# Substitutions in an antibody Fv against barrier-to-autointegration factor 1

The target is barrier-to-autointegration factor 1: MSSTSKKHQSFCSEPMKGKPVTALPGIGPGCASQLQSQGYHKATDVFGHYLTVNENRNEFQDWLKDQSGANAKQQGDCYKAMRDWSDNNL

The starting Fv, numbered sequentially along each chain: VH: QITLKESGPTLVKPTQTLTLTCTVSGFSLAKNAINWIRQPPGKALEWLGVIVLEDLKLYNAAFMSRLTITKDNSKNQVVLTMNNMDPVDTATYYCARSTRLSDHYILAYWGQGTLVTVSS VL: DIQMTQSPSSLSASVGDRVTITCKASQDISNLLAWYQQKPGKAPKLLIYDASTRLTGVPDRFSGSGYGTDFTFTISSLQPEDIATYFCQQTKLGNPTFGQGTKLEIK

All structures here are modeled, so every effect on binding is a prediction rather than a measurement.

## 1. What does heavy Y105N do?

Heavy Tyr105, in CDR-H3, rests against target Glu55, and its backbone hydrogen-bonds to target Asn54. With asparagine, predicted affinity falls sharply, so the starting Fv remains the working design. The variant cannot be placed reliably on the target. Asparagine could still make the backbone bond, which suggests that the ring matters.

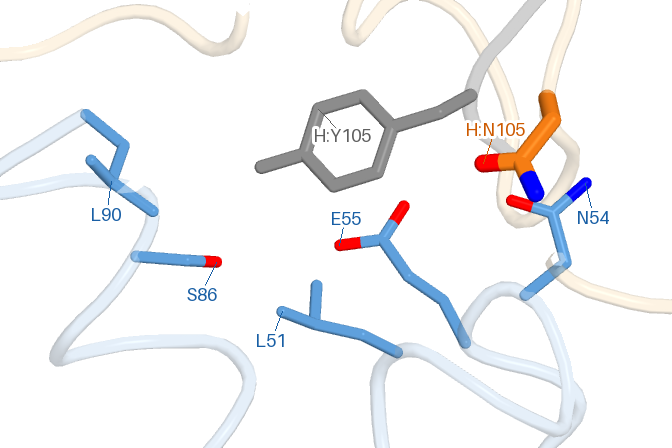
Heavy Y105N, with the old side chain gray, the new one orange, and target residues including Asn54 and Glu55 blue. The close-ups each come from a single predicted structure, whose polar contacts are dashed; the text counts only contacts that most of the models share.

## 2. How does heavy S102T fare?

Heavy Ser102, also in CDR-H3, makes no consistent target contact. Threonine is expected to reduce affinity. No dependable binding geometry emerges, so contacts offer no explanation, though a branched side chain might disturb the loop.

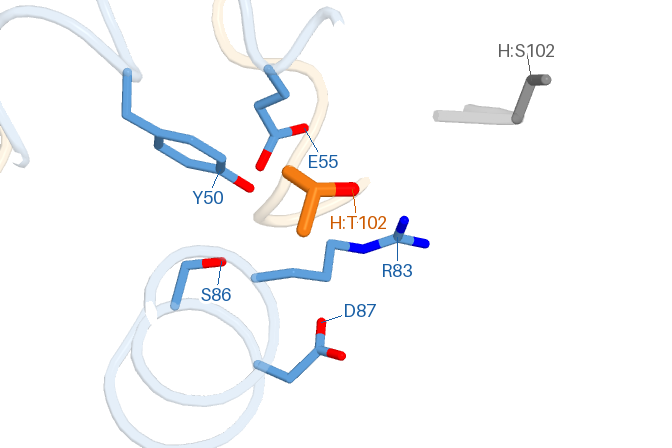
Heavy S102T overlaid on the earlier pose, near target Glu55, Arg83 and Asp87.

## 3. What follows from heavy H104L?

Heavy His104, in CDR-H3, hydrogen-bonds to the backbone of target Asn54. The substitution is computed to be unfavorable. The new contacts are uncertain, but leucine's side chain cannot form that bond and may fit the site less well.

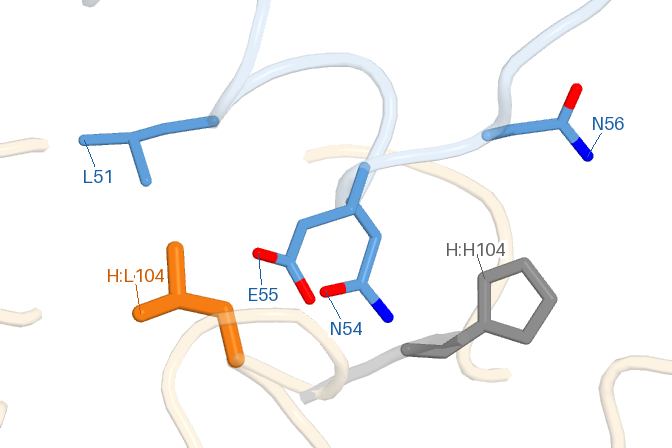
Heavy H104L overlaid on the earlier pose, near target Leu51 and Asn54.

## 4. What is the effect of heavy L58N?

Heavy Leu58, in CDR-H2, lies against target Leu51. Asparagine is expected to hurt. The model settles on no clear arrangement, and a polar amide is probably a poor partner for this nonpolar patch.

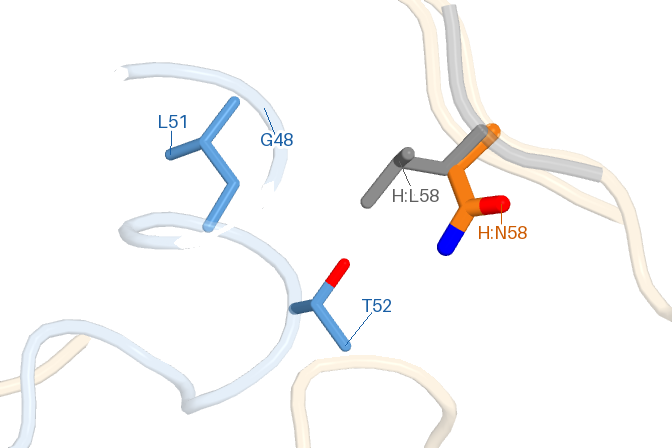
Heavy L58N with target Gly48, Leu51 and Thr52.

## 5. What happens with heavy D103L?

Heavy Asp103, in CDR-H3, forms a salt bridge with target Arg83. With leucine, predicted affinity is about the same, and the working design keeps aspartate.

Leucine only grazes target Asn54 and Glu55. Heavy Tyr105 trades its backbone hydrogen bond to target Asn54 for packing, heavy Arg100 loses its salt bridge to target Asp87, and heavy Lys31 leaves target Asn89. The contacts do not explain why these losses cost so little.

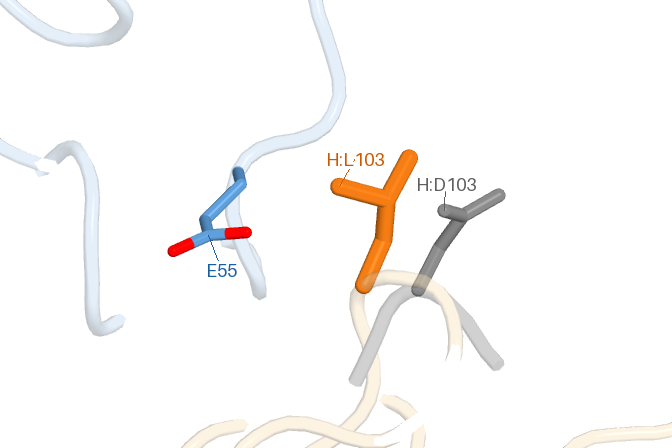
Heavy D103L near target Glu55, with the old binder overlaid on the new pose.

## 6. How does heavy L56M compare?

Heavy Leu56, in CDR-H2, sits against target Phe47 and Leu51. Predicted affinity falls with methionine. Its contacts cannot be assigned with confidence, but this helical surface may prefer leucine's compact branch to a longer, more flexible chain.

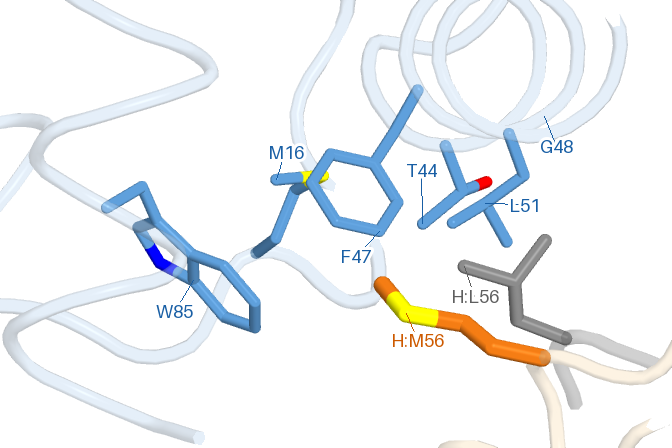
Heavy L56M with target residues including Phe47, Gly48 and Leu51.

## 7. What does heavy R100Q change?

Heavy Arg100, in CDR-H3, forms salt bridges with target Glu55 and Asp87 and a hydrogen bond with target Ser86, while lying near the like charge of target Arg83. Glutamine is expected to reduce affinity greatly. No reliable complex is modeled. Losing the salt bridges probably outweighs any relief from repulsion.

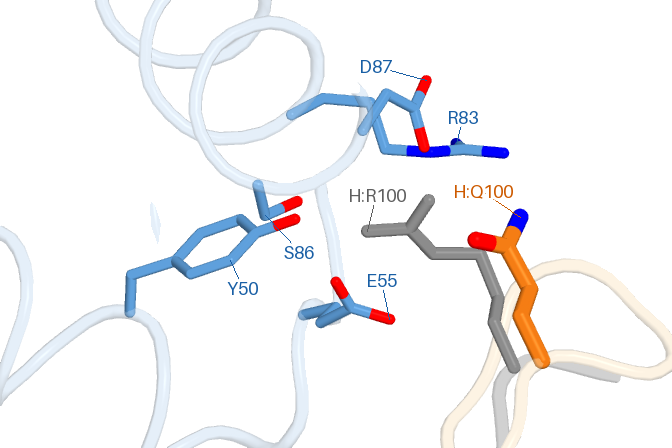
Heavy R100Q overlaid on the earlier pose, near target Glu55, Arg83, Ser86 and Asp87.

## 8. What comes of heavy K31Y?

Heavy Lys31, in CDR-H1, touches Asn89 and Leu90 at the target's C-terminus. Tyrosine is computed to be strongly unfavorable. The variant's placement is unresolved, but a rigid ring may fit this chain end less well than a flexible, positive side chain.

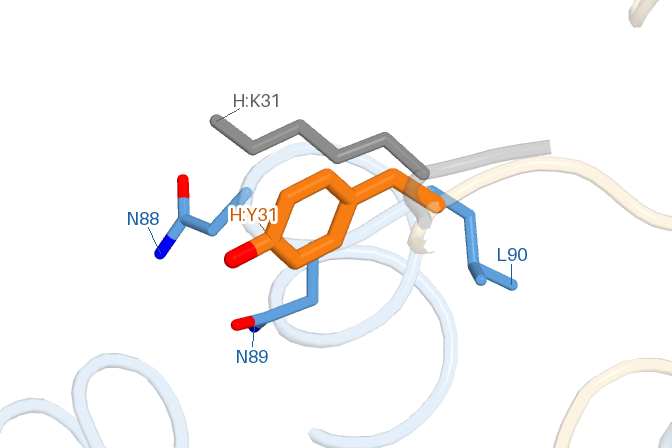
Heavy K31Y with target Asn88, Asn89 and Leu90.

## 9. How does light L93Y fare?

Light Leu93, in CDR-L3, only brushes target Thr52 and Asn54. Tyrosine is expected to enhance affinity and joins the working design. It settles against target Val53, probably because the larger ring reaches surface that leucine cannot.

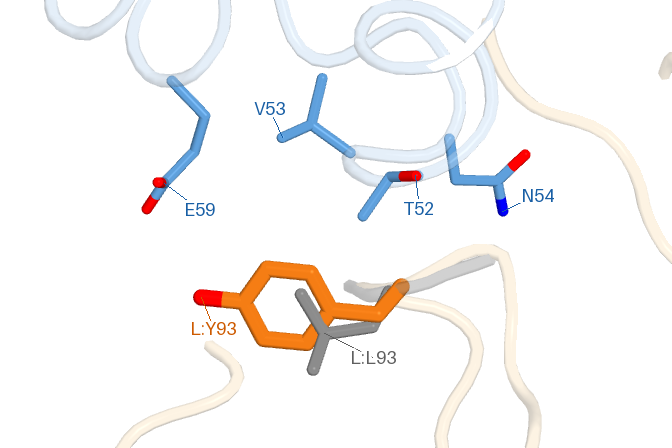
Light L93Y with target Thr52, Val53, Asn54 and Glu59.

## 10. What does heavy L29R do?

Heavy Leu29, in CDR-H1, has no lasting contact with the target. The substitution is expected to hurt and is dropped. Arginine makes no lasting contact either, so the cause may be indirect. This position usually points into the antibody, where a charge could unsettle the loop.

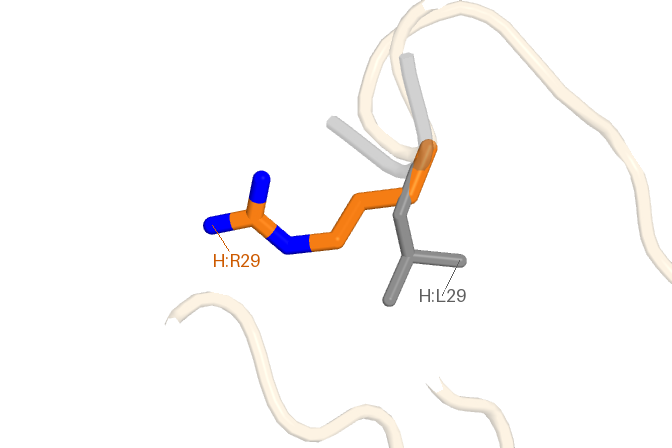
Heavy L29R, with no target residue close enough to be drawn.

## 11. What happens with heavy H104Y?

In the working design, heavy His104 now rests against target Asn54. Predicted affinity falls steeply with tyrosine, and the model finds no trustworthy fit. Together with the leucine result, this suggests that the site suits histidine's small polar ring, which neither hydrophobicity nor aromaticity alone replaces.

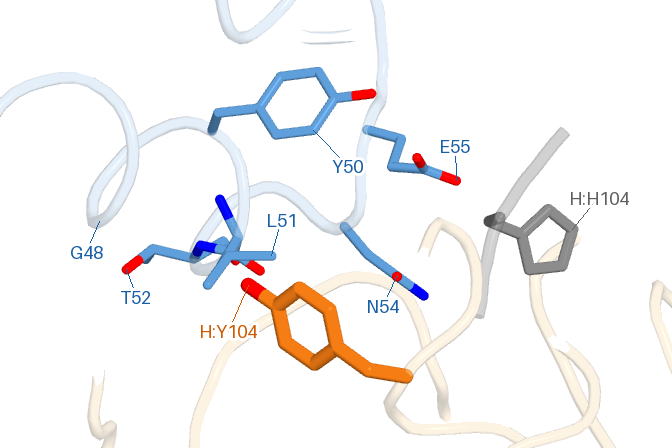
Heavy H104Y overlaid on the earlier pose, near target Leu51, Asn54 and Glu55.

## 12. What is the effect of heavy D103Q?

Heavy Asp103 still pairs with target Arg83. Glutamine is computed to be unfavorable, so aspartate stays.

Glutamine just skims target Asn54, and the binder shifts. Heavy Leu53 and Leu101 reach target Leu90, and heavy Tyr105 hydrogen-bonds to the backbone of target Leu51. Meanwhile, heavy Lys31 loses target Asn89, heavy Val52 loses target Leu51, and heavy Arg100 loses its salt bridge to target Glu55. Since leucine is tolerated in step 5, this rearrangement is a likelier cause than the missing charge alone.

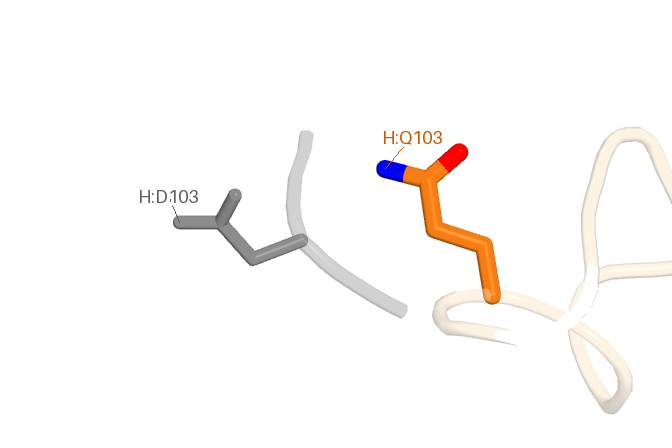
Heavy D103Q, with the old binder overlaid on the new pose and no target residue near enough to draw.

## 13. What follows from heavy D55E?

Heavy Asp55, in CDR-H2, lies against target Lys17. Predicted affinity rises with glutamate, which enters the working design. It touches the same lysine. The longer acid may sit more comfortably there, but the contacts show no clear reason for the gain.

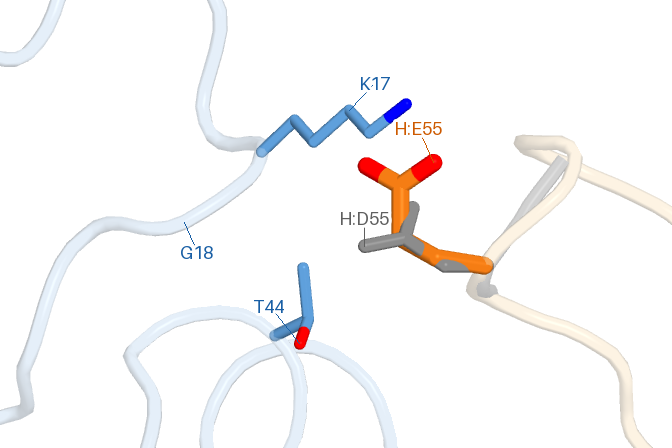
Heavy D55E with target Lys17, Gly18 and Thr44.

## 14. What does heavy A33L change?

Heavy Ala33, in CDR-H1, makes no consistent target contact. Leucine is expected to enhance affinity greatly and is carried forward.

It meets target Leu90, probably filling a gap with hydrophobic packing. Heavy Leu56 and Leu58 also switch from target Leu51 to Gly48, and light Tyr93 gains contact with target Glu59.

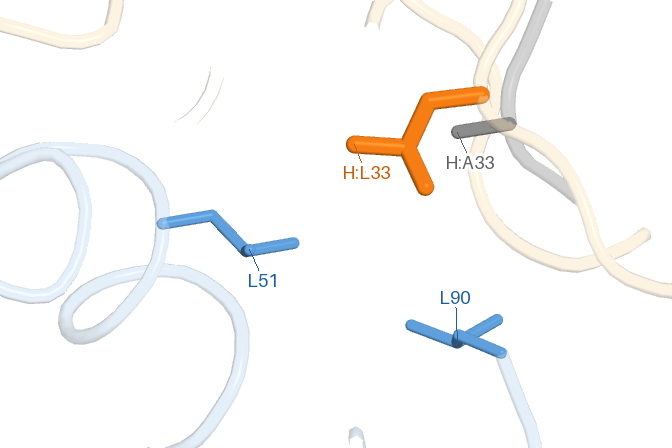
Heavy A33L with target Leu51 and Leu90.

## 15. How does heavy L33V compare?

Heavy Leu33 sits against target Leu90. Valine is expected to hurt, so leucine remains. The shorter side chain scarcely reaches target Leu90, and heavy Leu58 loses target Gly48. Like alanine, valine appears too short to fill the space.

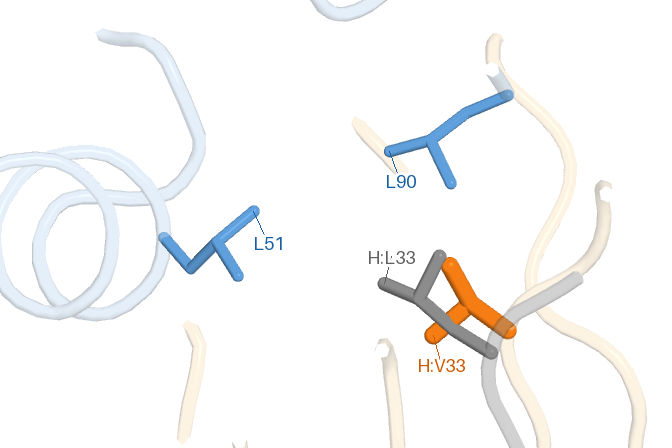
Heavy L33V with target Leu51 and Leu90.

## 16. What comes of heavy L56G?

Heavy Leu56 now covers target Phe47 and Gly48. Glycine is computed to be strongly unfavorable. It holds no stable contact, while heavy Leu33 loses target Leu90 and heavy Leu58 loses target Gly48. Heavy Leu56 therefore seems to support neighboring packing, and the methionine result suggests that its shape matters as well as its bulk.

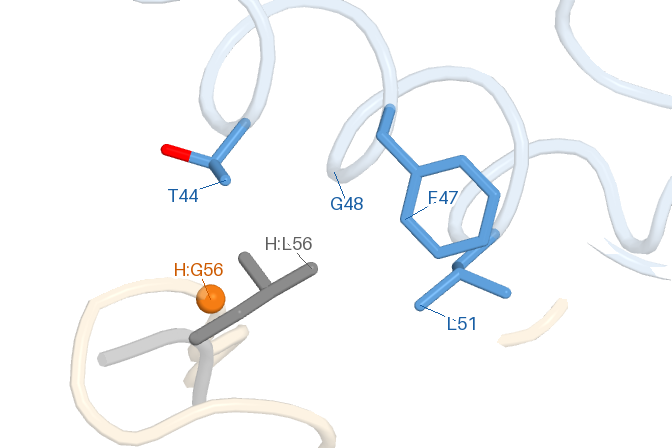
Heavy L56G with target Thr44, Phe47, Gly48 and Leu51.

## 17. What does heavy E55D do?

Heavy Glu55 touches target Lys17, and this substitution restores the original residue. Predicted affinity is essentially unchanged, and the working design keeps glutamate. Aspartate makes the same contact, so glutamate's advantage in step 13 is uncertain or depends on the surrounding design.

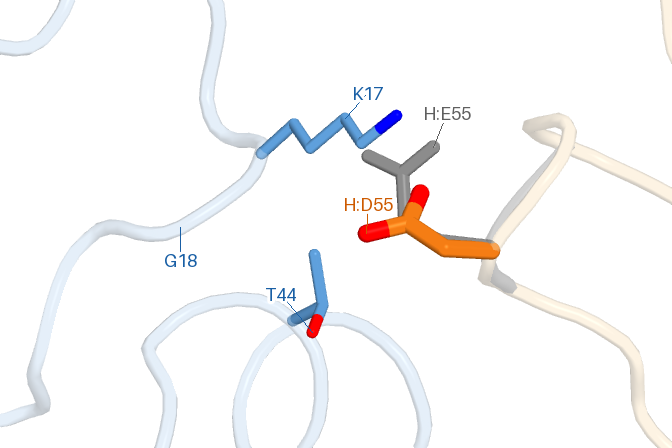
Heavy E55D with target Lys17, Gly18 and Thr44.

## What does this target want from a binder?

The best design overall carries light L93Y, heavy D55E and heavy A33L: VH: QITLKESGPTLVKPTQTLTLTCTVSGFSLAKNLINWIRQPPGKALEWLGVIVLEELKLYNAAFMSRLTITKDNSKNQVVLTMNNMDPVDTATYYCARSTRLSDHYILAYWGQGTLVTVSS VL: DIQMTQSPSSLSASVGDRVTITCKASQDISNLLAWYQQKPGKAPKLLIYDASTRLTGVPDRFSGSGYGTDFTFTISSLQPEDIATYFCQQTKYGNPTFGQGTKLEIK

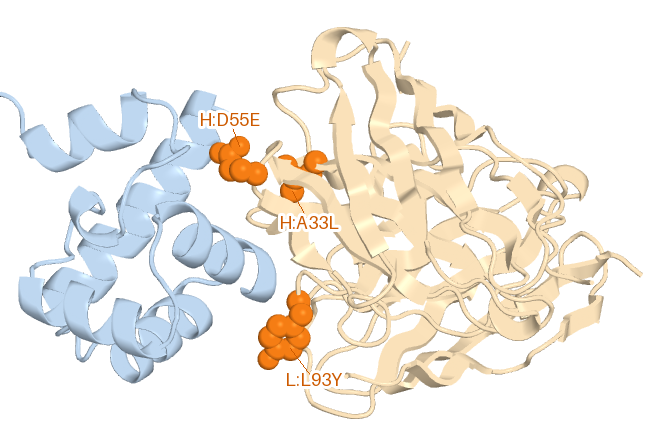
The final complex, with the target pale blue, the binder pale orange and the side chains that differ from the start as orange spheres.

Its predicted affinity is far above that of the starting Fv, and its interface is modeled with confidence.

The predictions favor well-fitted nonpolar side chains over target Phe47, Gly48, Leu51 and Leu90. Leucine is the preferred residue among those tried at heavy 33, 56 and 58. Heavy Val52 and Leu53, both untested, extend this patch, the latter to target Trp85. At the edges, the predictions favor heavy Lys31 beside target Leu90, and light Tyr93, which in the final model both touches and hydrogen-bonds to target Glu59.

In CDR-H3, they favor a positive heavy Arg100 bridging target Glu55 and Asp87, an aromatic heavy Tyr105 against target Leu51 and Glu55, and a compact heavy His104 against target Asn54. Backbone hydrogen bonds from heavy Tyr105 and light Thr91 to target Asn54, and from light Gly94 to target Thr52, add to the interface. There is some latitude at heavy 55, where either acid serves in the final design, and at heavy 103, where leucine matches aspartate but glutamine does not.

The predictions argue against shrinking the contacting leucines or making them polar, neutralizing heavy Arg100, removing the ring of heavy Tyr105, or placing tyrosine at heavy 31 or 104. They also disfavor arginine at heavy 29 and threonine at heavy 102, even though the original residues there make no consistent target contact.